# Reading a minibinder interface through its mutants

Our target was a bacterial four-helix bundle protein.

Target sequence: MKTAVRDYKELIAYQKSYELTILIYRLTETFPKEEIYGLTSQIRRAAVSIPSNIAEGFMRGAKEYAQFLKIALGSAAEVETQLSLSKDLGYCKSEDFITAQALTTEVLRLLASYIKRVNERLNTSKKNK

Starting minibinder: SANDTERELSKELLAQMVRFLRYQIAKLERELANGEGDDPDEIRYQIARNKEDLAESLEALAQ

Computed backbone of the complex, before any changes:
């Protein structure tokens, strides 16, 4: 029976954030071992949270969608900050940082723009009319 | 141009909203048909709202 369609996997924001998560796991493999319970675990948790919250908001519905997208946006900002720290601490090569930073910036842009669109289209009519 | 890039992003985001709205309408219609939830009138209201938002999004996407 085809009733459990995981349509959130078709969202560009989900796809890019999932790609970012994989990249963060690969990038952090070379972090110093003393960071296993520090920056490594923190940035991996933040990265995983991005696609997870997109999926959760999608599944919960219109009342909660913007809320979960905002949580995903906050997690993307955490990744951005923790990537910058990782570079400044000398934990990653410049090329790897540039690649991860570009994808993080794209995810931030997609989420911020999508939240704005969701708020405009799903909530504004109810408030103004 | 920069305007073309912003238009493509806007269309992609509208397509994502259309996908979300279609999923939510189907889910709510199943819940109504199965007698799920406490308030069928609220479910009908939400279906109507989502269908209106879907129509607006499809119209915007077609432009």
């Amino acid at each position: 029976m085809k009733t459990a369609v995981r349509d959130y996997k078709e969202l560009i924001a989900y796809q890019k954030s999932y790609e970012l998560t994989i990249l963060i796991y690969r990038l952090t493999e070379t972090f110093p071992k003393e960071e296993i319970y520090g920056l490594t675990s923190q940035i991996r948790r933040a990265a995983v949270s991005i696609p997870s919250n997109i999926a959760e908001g999608f599944m919960r519905g219109a009342k909660e969608y913007a809320q979960f997208l905002k949580i995903a946006l906050g997690s993307a900002a955490e990744v951005e900050t923790q990537l910058s720290l990782s570079k400044d601490l000398g934990y990653c090569k410049s090329e790897d940082f540039i690649t991860a930073q570009a994808l993080t910036t794209e995810v931030l842009r997609l989420l911020a723009s999508y939240i704005k669109r969701v708020n405009e289209r799903l909530n504004t009519s109810k408030k103004n009319k | 141009s920069a305007n073309d890039t912003e238009r493509e992003l806007s269309k992609e985001l509208l397509a994502q909203m259309v996908r979300f709205l279609r999923y939510q309408i189907a889910k709510l219609e199943r819940e109504l048909a199965n007698g799920e939830g406490d308030d069928p009138d609220e479910i009908r209201y939400q279906i109507a709202r989502n269908k209106e938002d879907l129509a607006e999004s499809l119209e915007a996407l077609a432009q």

Every structure and binding outcome here is a computer prediction, and none was measured.

## 1. Phe20→Ile/Arg49→Gln

The starting binder was our first template. Its Phe20, in helix 1, nestled among target Phe58, Gly61, Ala62, Tyr65 and Leu122, while Arg49, in helix 2, only grazed target Ser125 and Lys126.

Predicted binding by this double mutant fell far behind that of the template, and no reliable pose emerged. Losing the well-packed ring seemed the likelier cause, though the two mutations were not separated.

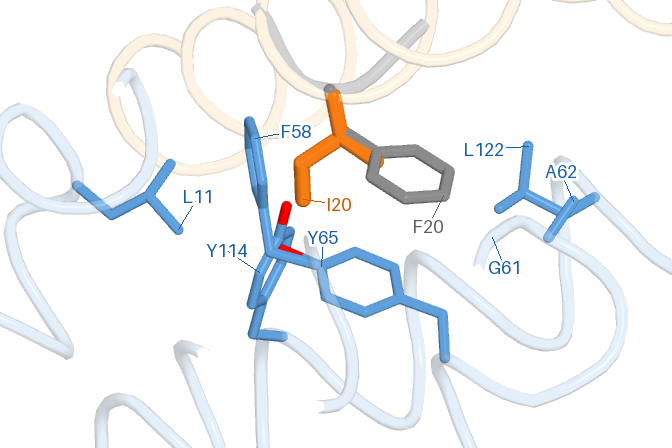
Phe20→Ile laid onto the template's pose, with the old side chain gray, the new one orange and target residues, including Phe58, Tyr65 and Leu122, blue. Throughout, dashed lines are the polar contacts of just the one model drawn; only those that persist from model to model count as bonds in the text.

## 2. Leu13→Asp

Leu13, in the binder's first helix, rested against target Ser113 and Tyr114. The Asp13 form was predicted to grip the target less tightly, and could not be placed with confidence. A short, charged side chain was probably a poor partner for the tyrosine ring.

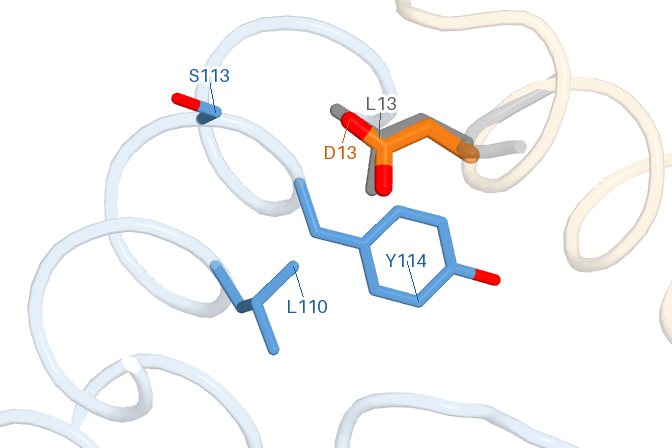
Leu13→Asp laid onto the template's pose, beside target Leu110, Ser113 and Tyr114.

## 3. Arg19→Asp

Further along helix 1, Arg19 lay against target Asp7 and Glu10, forming a salt bridge with Asp7. Carrying aspartate here, the binder was severely impaired in predicted binding. It had no dependable pose, plausibly because the new acid would be repelled by the target's two.

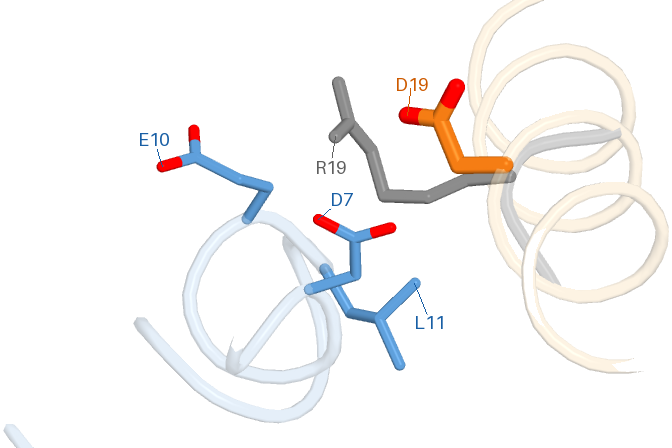
Arg19→Asp overlaid on the template's pose, near target Asp7, Glu10 and Leu11.

## 4. Arg19→Ile

The same arginine, with its bridge to target Asp7, now gave way to isoleucine. Predicted binding by this mutant surpassed that of the starting design, and it became our template.

Ile19 still touched target Asp7 and Glu10 and also reached Leu11 and Phe58, so nonpolar packing apparently outweighed the salt bridge. Elsewhere, binder Gln16 and Tyr23 gained hydrogen bonds to the target backbone at Ala13 and Met59, respectively, and binder Asp53 paired with target Arg121. In exchange, binder Glu12 and Leu14 lost packing, and Gln24 lost its bond to the backbone of target Phe58.

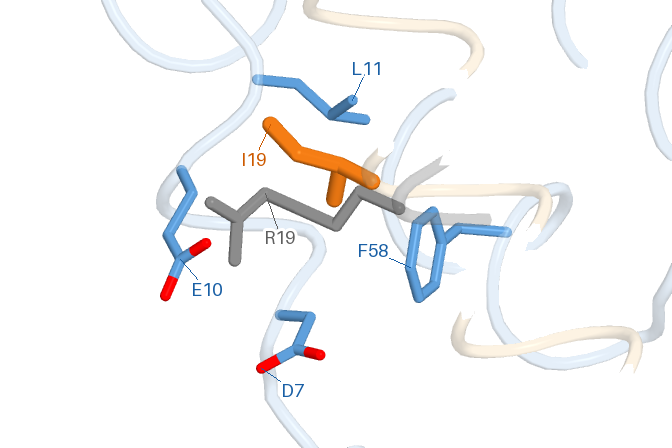
Arg19→Ile among target Asp7, Glu10, Leu11 and Phe58.

## 5. Tyr23→Ile

In the new template, Tyr23 of helix 1 leaned on target Phe58 and Met59 and hydrogen-bonded to the latter's backbone. The Ile23 form was computed to hold the target far less tightly, with no convincing pose. A short, branched side chain presumably could not cover the surface that the ring had.

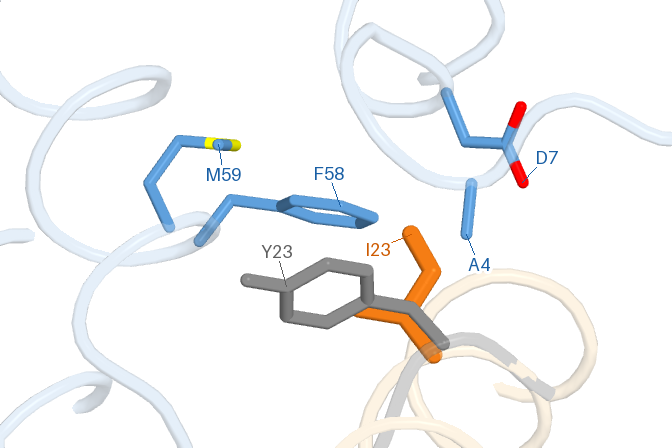
Tyr23→Ile laid onto the template's pose, near target Asp7, Phe58 and Met59.

## 6. Phe20→Leu

Here binder Phe20 changed alone, in its niche among target Phe58, Gly61, Ala62, Tyr65 and Leu122. With leucine, the binder was greatly weakened in modelled binding relative to the template, and its placement was uncertain. Leucine is hydrophobic too, which suggested that the niche needed the size and flatness of the ring.

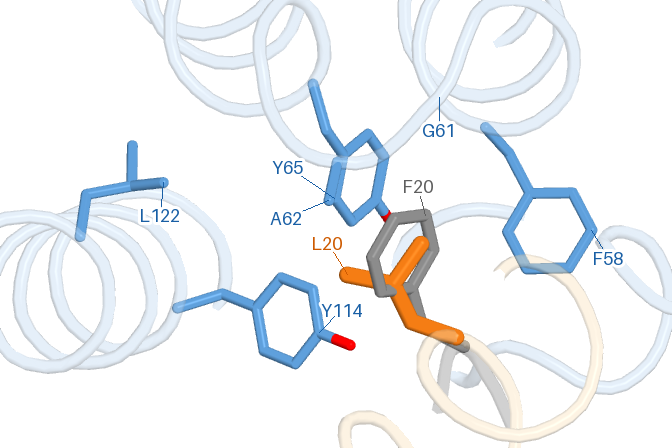
Phe20→Leu with target Phe58, Gly61, Ala62, Tyr65 and Leu122.

## 7. Gln16→Val/Phe20→Tyr

Gln16, in helix 1, touched target Leu11, Ile12 and Tyr114. Its side chain hydrogen-bonded to the backbone of target Ala13, and its own backbone to Tyr114. It became valine, while binder Phe20, beside target Phe58 and Tyr65, acquired a hydroxyl.

Computed binding by this mutant trailed the template's by a wide margin, and no trustworthy pose was found. Valine lacks the bonding amide, and the hydroxyl may have crowded the niche; either could have been responsible.

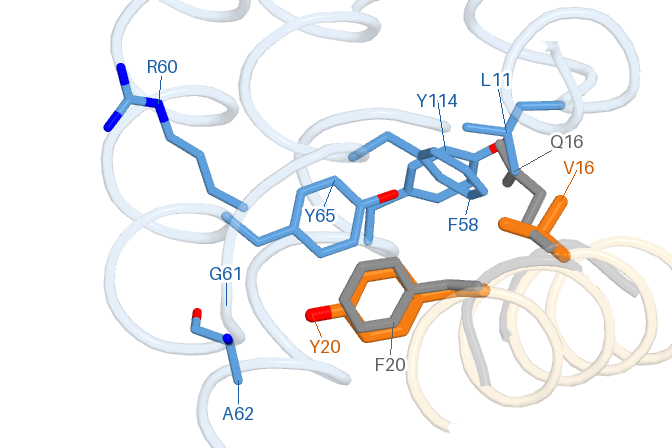
Gln16→Val/Phe20→Tyr amid target Leu11, Phe58, Tyr65 and Tyr114.

## 8. Leu13→His/Tyr23→Ser

Two packing residues of helix 1 changed together: Leu13, against target Ser113 and Tyr114, and Tyr23, against target Phe58 and Met59. This form was expected to grip far more loosely than the template, and it lacked a reliable pose. Both mutations put more polar groups at packing sites, but we could not divide the blame.

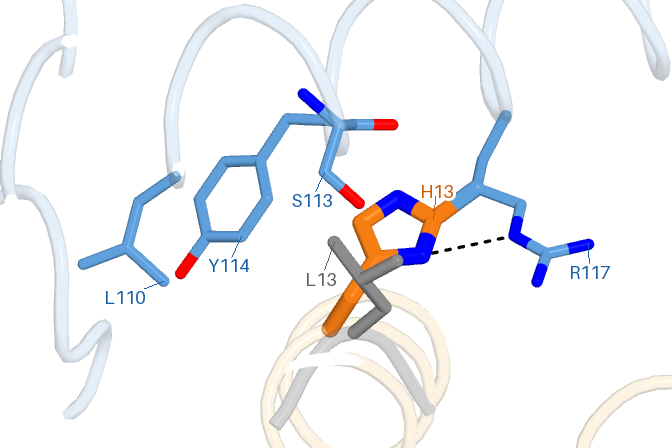
Leu13→His beside target Leu110, Ser113, Tyr114 and Arg117.

## 9. Phe20→Thr

Now threonine replaced the binder's ring in the hollow lined by target Phe58, Gly61, Ala62 and Tyr65. Bearing this mutation, the binder was much poorer than the template in predicted binding. No clear pose emerged, probably because a small, partly polar residue could not fill that space.

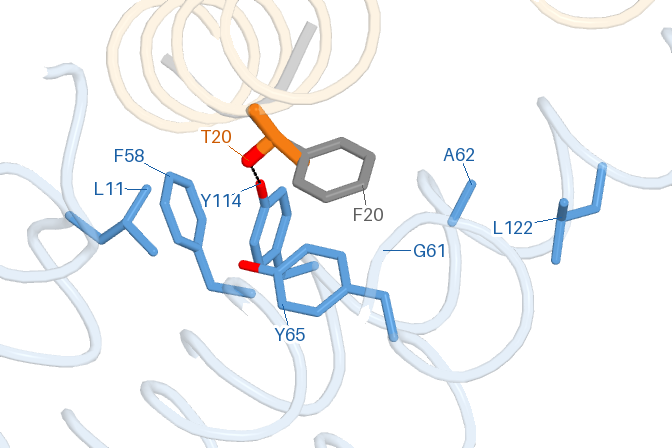
Phe20→Thr with target Phe58, Gly61, Ala62 and Tyr65.

## 10. Gln16→Ile

This time binder Gln16 changed by itself, where it met target Leu11, Ile12 and Tyr114 and bonded to the Ala13 backbone. Modelled binding by the mutant lagged far behind the template's, without a credible pose. Isoleucine offers packing but no side-chain hydrogen bonds, so the amide, or the slender shape carrying it, appeared to matter.

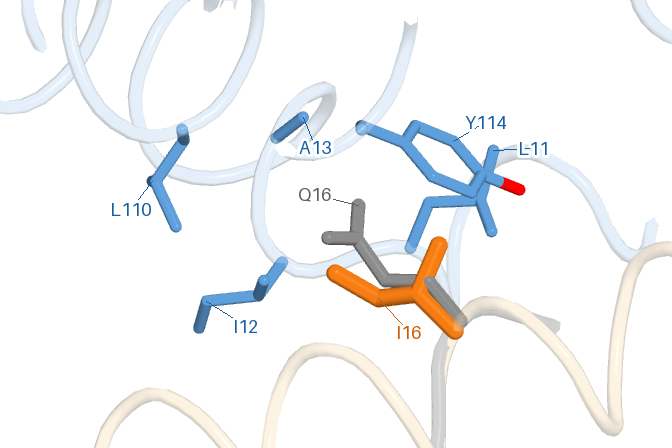
Gln16→Ile overlaid on the template's pose, near target Leu11, Ile12, Ala13 and Tyr114.

## 11. Glu56→Lys

Over on the binder's second helix, Glu56 formed a salt bridge with target Arg121. The Lys56 form was predicted to hold on less tightly than the template. The lysine made no lasting contact with the target, and reversing the charge had likely removed a useful attraction.

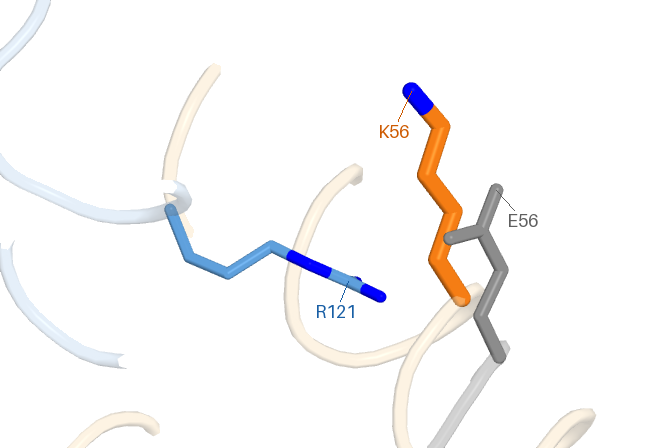
Glu56→Lys and target Arg121.

## 12. Tyr23→Met

Back on helix 1, methionine replaced the tyrosine lying against target Phe58 and Met59. With this mutation, the binder was heavily impaired in computed binding and could not be positioned reliably. A flexible chain had served no better than branched isoleucine, which pointed to a need for the broad aromatic side chain.

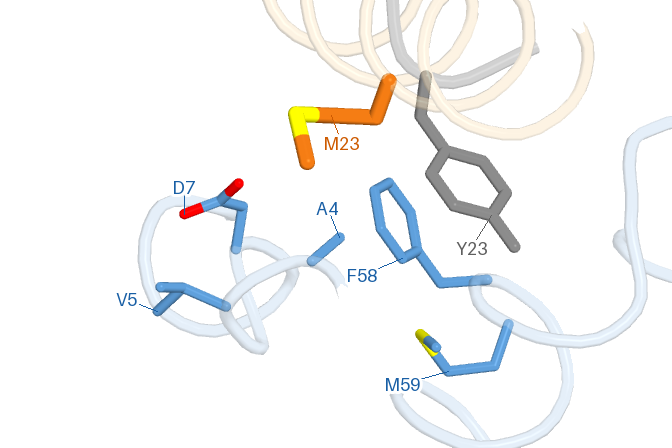
Tyr23→Met near target Val5, Asp7, Phe58 and Met59.

## 13. Leu14→Asp

Leu14, in helix 1, merely brushed target Arg117. Predicted binding by the Asp14 mutant far exceeded that of the template, so this mutation was carried forward alongside Arg19→Ile.

Asp14 settled against Arg117 and formed salt bridges with both it and target Arg121. Binder Ser10 and Leu13 added contacts with Arg117, and Ile19 reached target Arg6, although binder Tyr23 lost its hydrogen bond and Asp53 its salt bridge. Why had the same substitution hurt one residue earlier? Probably because position 13 faced a tyrosine, whereas position 14 faced two positive charges.

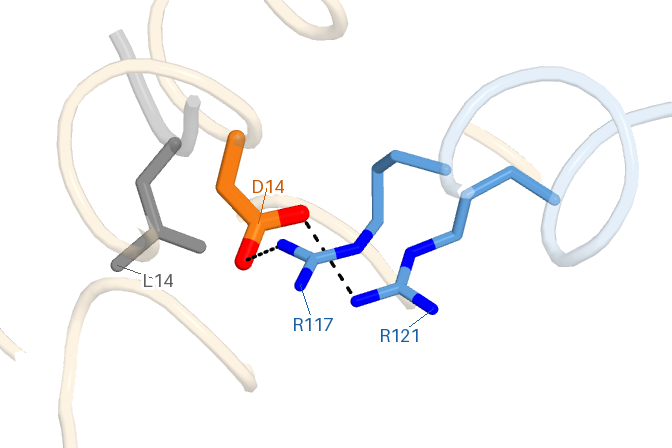
Leu14→Asp with target Arg117 and Arg121.

## 14. Asp4→Tyr

Near the start of helix 1, Asp4 had no consistent contact with the target. The Tyr4 form was modelled to grip about as tightly as the template, and was not kept.

Tyr4 touched target Glu106 and Leu110, hydrogen-bonding to Glu106 and, through its backbone, to target Arg109. Meanwhile, binder Asp14 lost its packing against target Arg117. These changes may have offset each other, but the contacts left that unsettled.

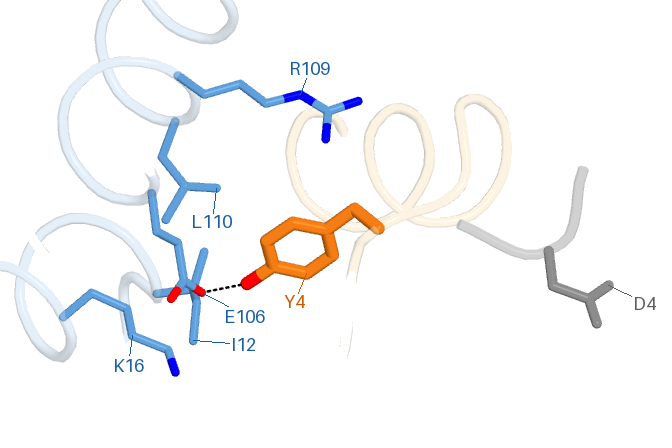
Asp4→Tyr, with the old binder laid onto the new pose, near target Glu106, Arg109 and Leu110.

## 15. Glu12→Ile/Asp53→Ala

In this template, Glu12 of helix 1 touched target Ile12, and Asp53 of helix 2 touched target Leu122. Carrying both mutations, the binder was improved in predicted binding and became the next template.

The binder's new Ile12 met the target's Ile12, and Ala53 lay against target Arg121. Binder Arg49 gained a hydrogen bond to the backbone of target Leu122, while Phe20 lost contact with that leucine. A better hydrophobic match at position 12 or alanine's preference for helices could have helped, but neither mutation was tried alone.

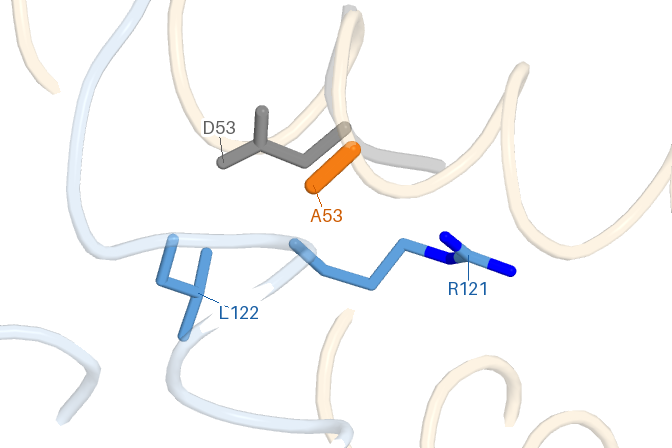
Asp53→Ala beside target Arg121 and Leu122.

## 16. Gln16→Ile

This mutation returned on the updated template, where Gln16 bonded to the backbones of both target Ile12 and Ala13 and still touched Leu11 and Tyr114. Predicted binding fell far short of the template's, again with no secure pose. The gains elsewhere apparently could not make up for losing this glutamine.

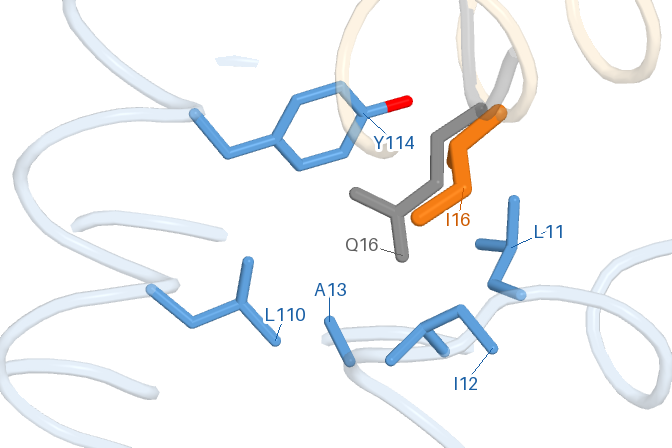
Gln16→Ile laid onto the template's pose, among target Leu11, Ile12, Ala13 and Tyr114.

## 17. Leu9→Phe

Leu9, in helix 1, made only glancing contact with target Leu110 and Ser113. The Phe9 form was predicted to hold the target about as firmly as the template, which stayed in place. The ring lay against target Arg109, Leu110 and Ser113, and the contacts did not explain why this brought no gain.

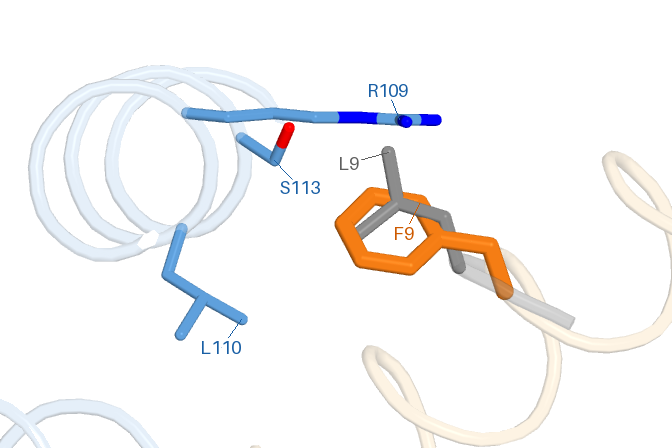
Leu9→Phe near target Arg109, Leu110 and Ser113.

## What the predictions favored

The best design was mutant 15, carrying Glu12→Ile/Leu14→Asp/Arg19→Ile/Asp53→Ala. Its interface was modelled with confidence, and its predicted binding was far better than the starting binder's.

Final sequence: SANDTERELSKILDAQMVIFLRYQIAKLERELANGEGDDPDEIRYQIARNKEALAESLEALAQ

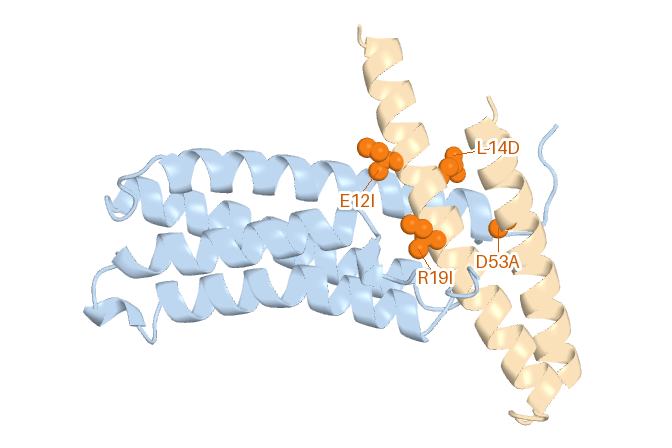
The final complex, with the target pale blue, the binder pale orange and the side chains that differ from the start as orange spheres.

So what did this target want? The predictions favored three anchors on the binder's first helix: glutamine at 16, bonding to the backbone of target Ile12 and Ala13; phenylalanine at 20, against target Phe58 and Tyr65; and tyrosine at 23, against target Phe58 and Met59. Beside them, binder Leu13 and the untested Met17 supplied nonpolar packing around target Tyr114.

Around those anchors, the predictions preferred isoleucine at 19, reaching target Leu11 and Phe58, and acids facing the target's arginines: Asp14 toward Arg117 and Arg121, and Glu56 toward Arg121. Binder Ile12 and Ala53 were favored as a pair, while added rings at 4 and 9 made little difference.

The changes to avoid, by these predictions, were aspartate at 13 or 19, lysine at 56, a branched hydrophobic residue at 16, and the loss of either ring at 20 or 23.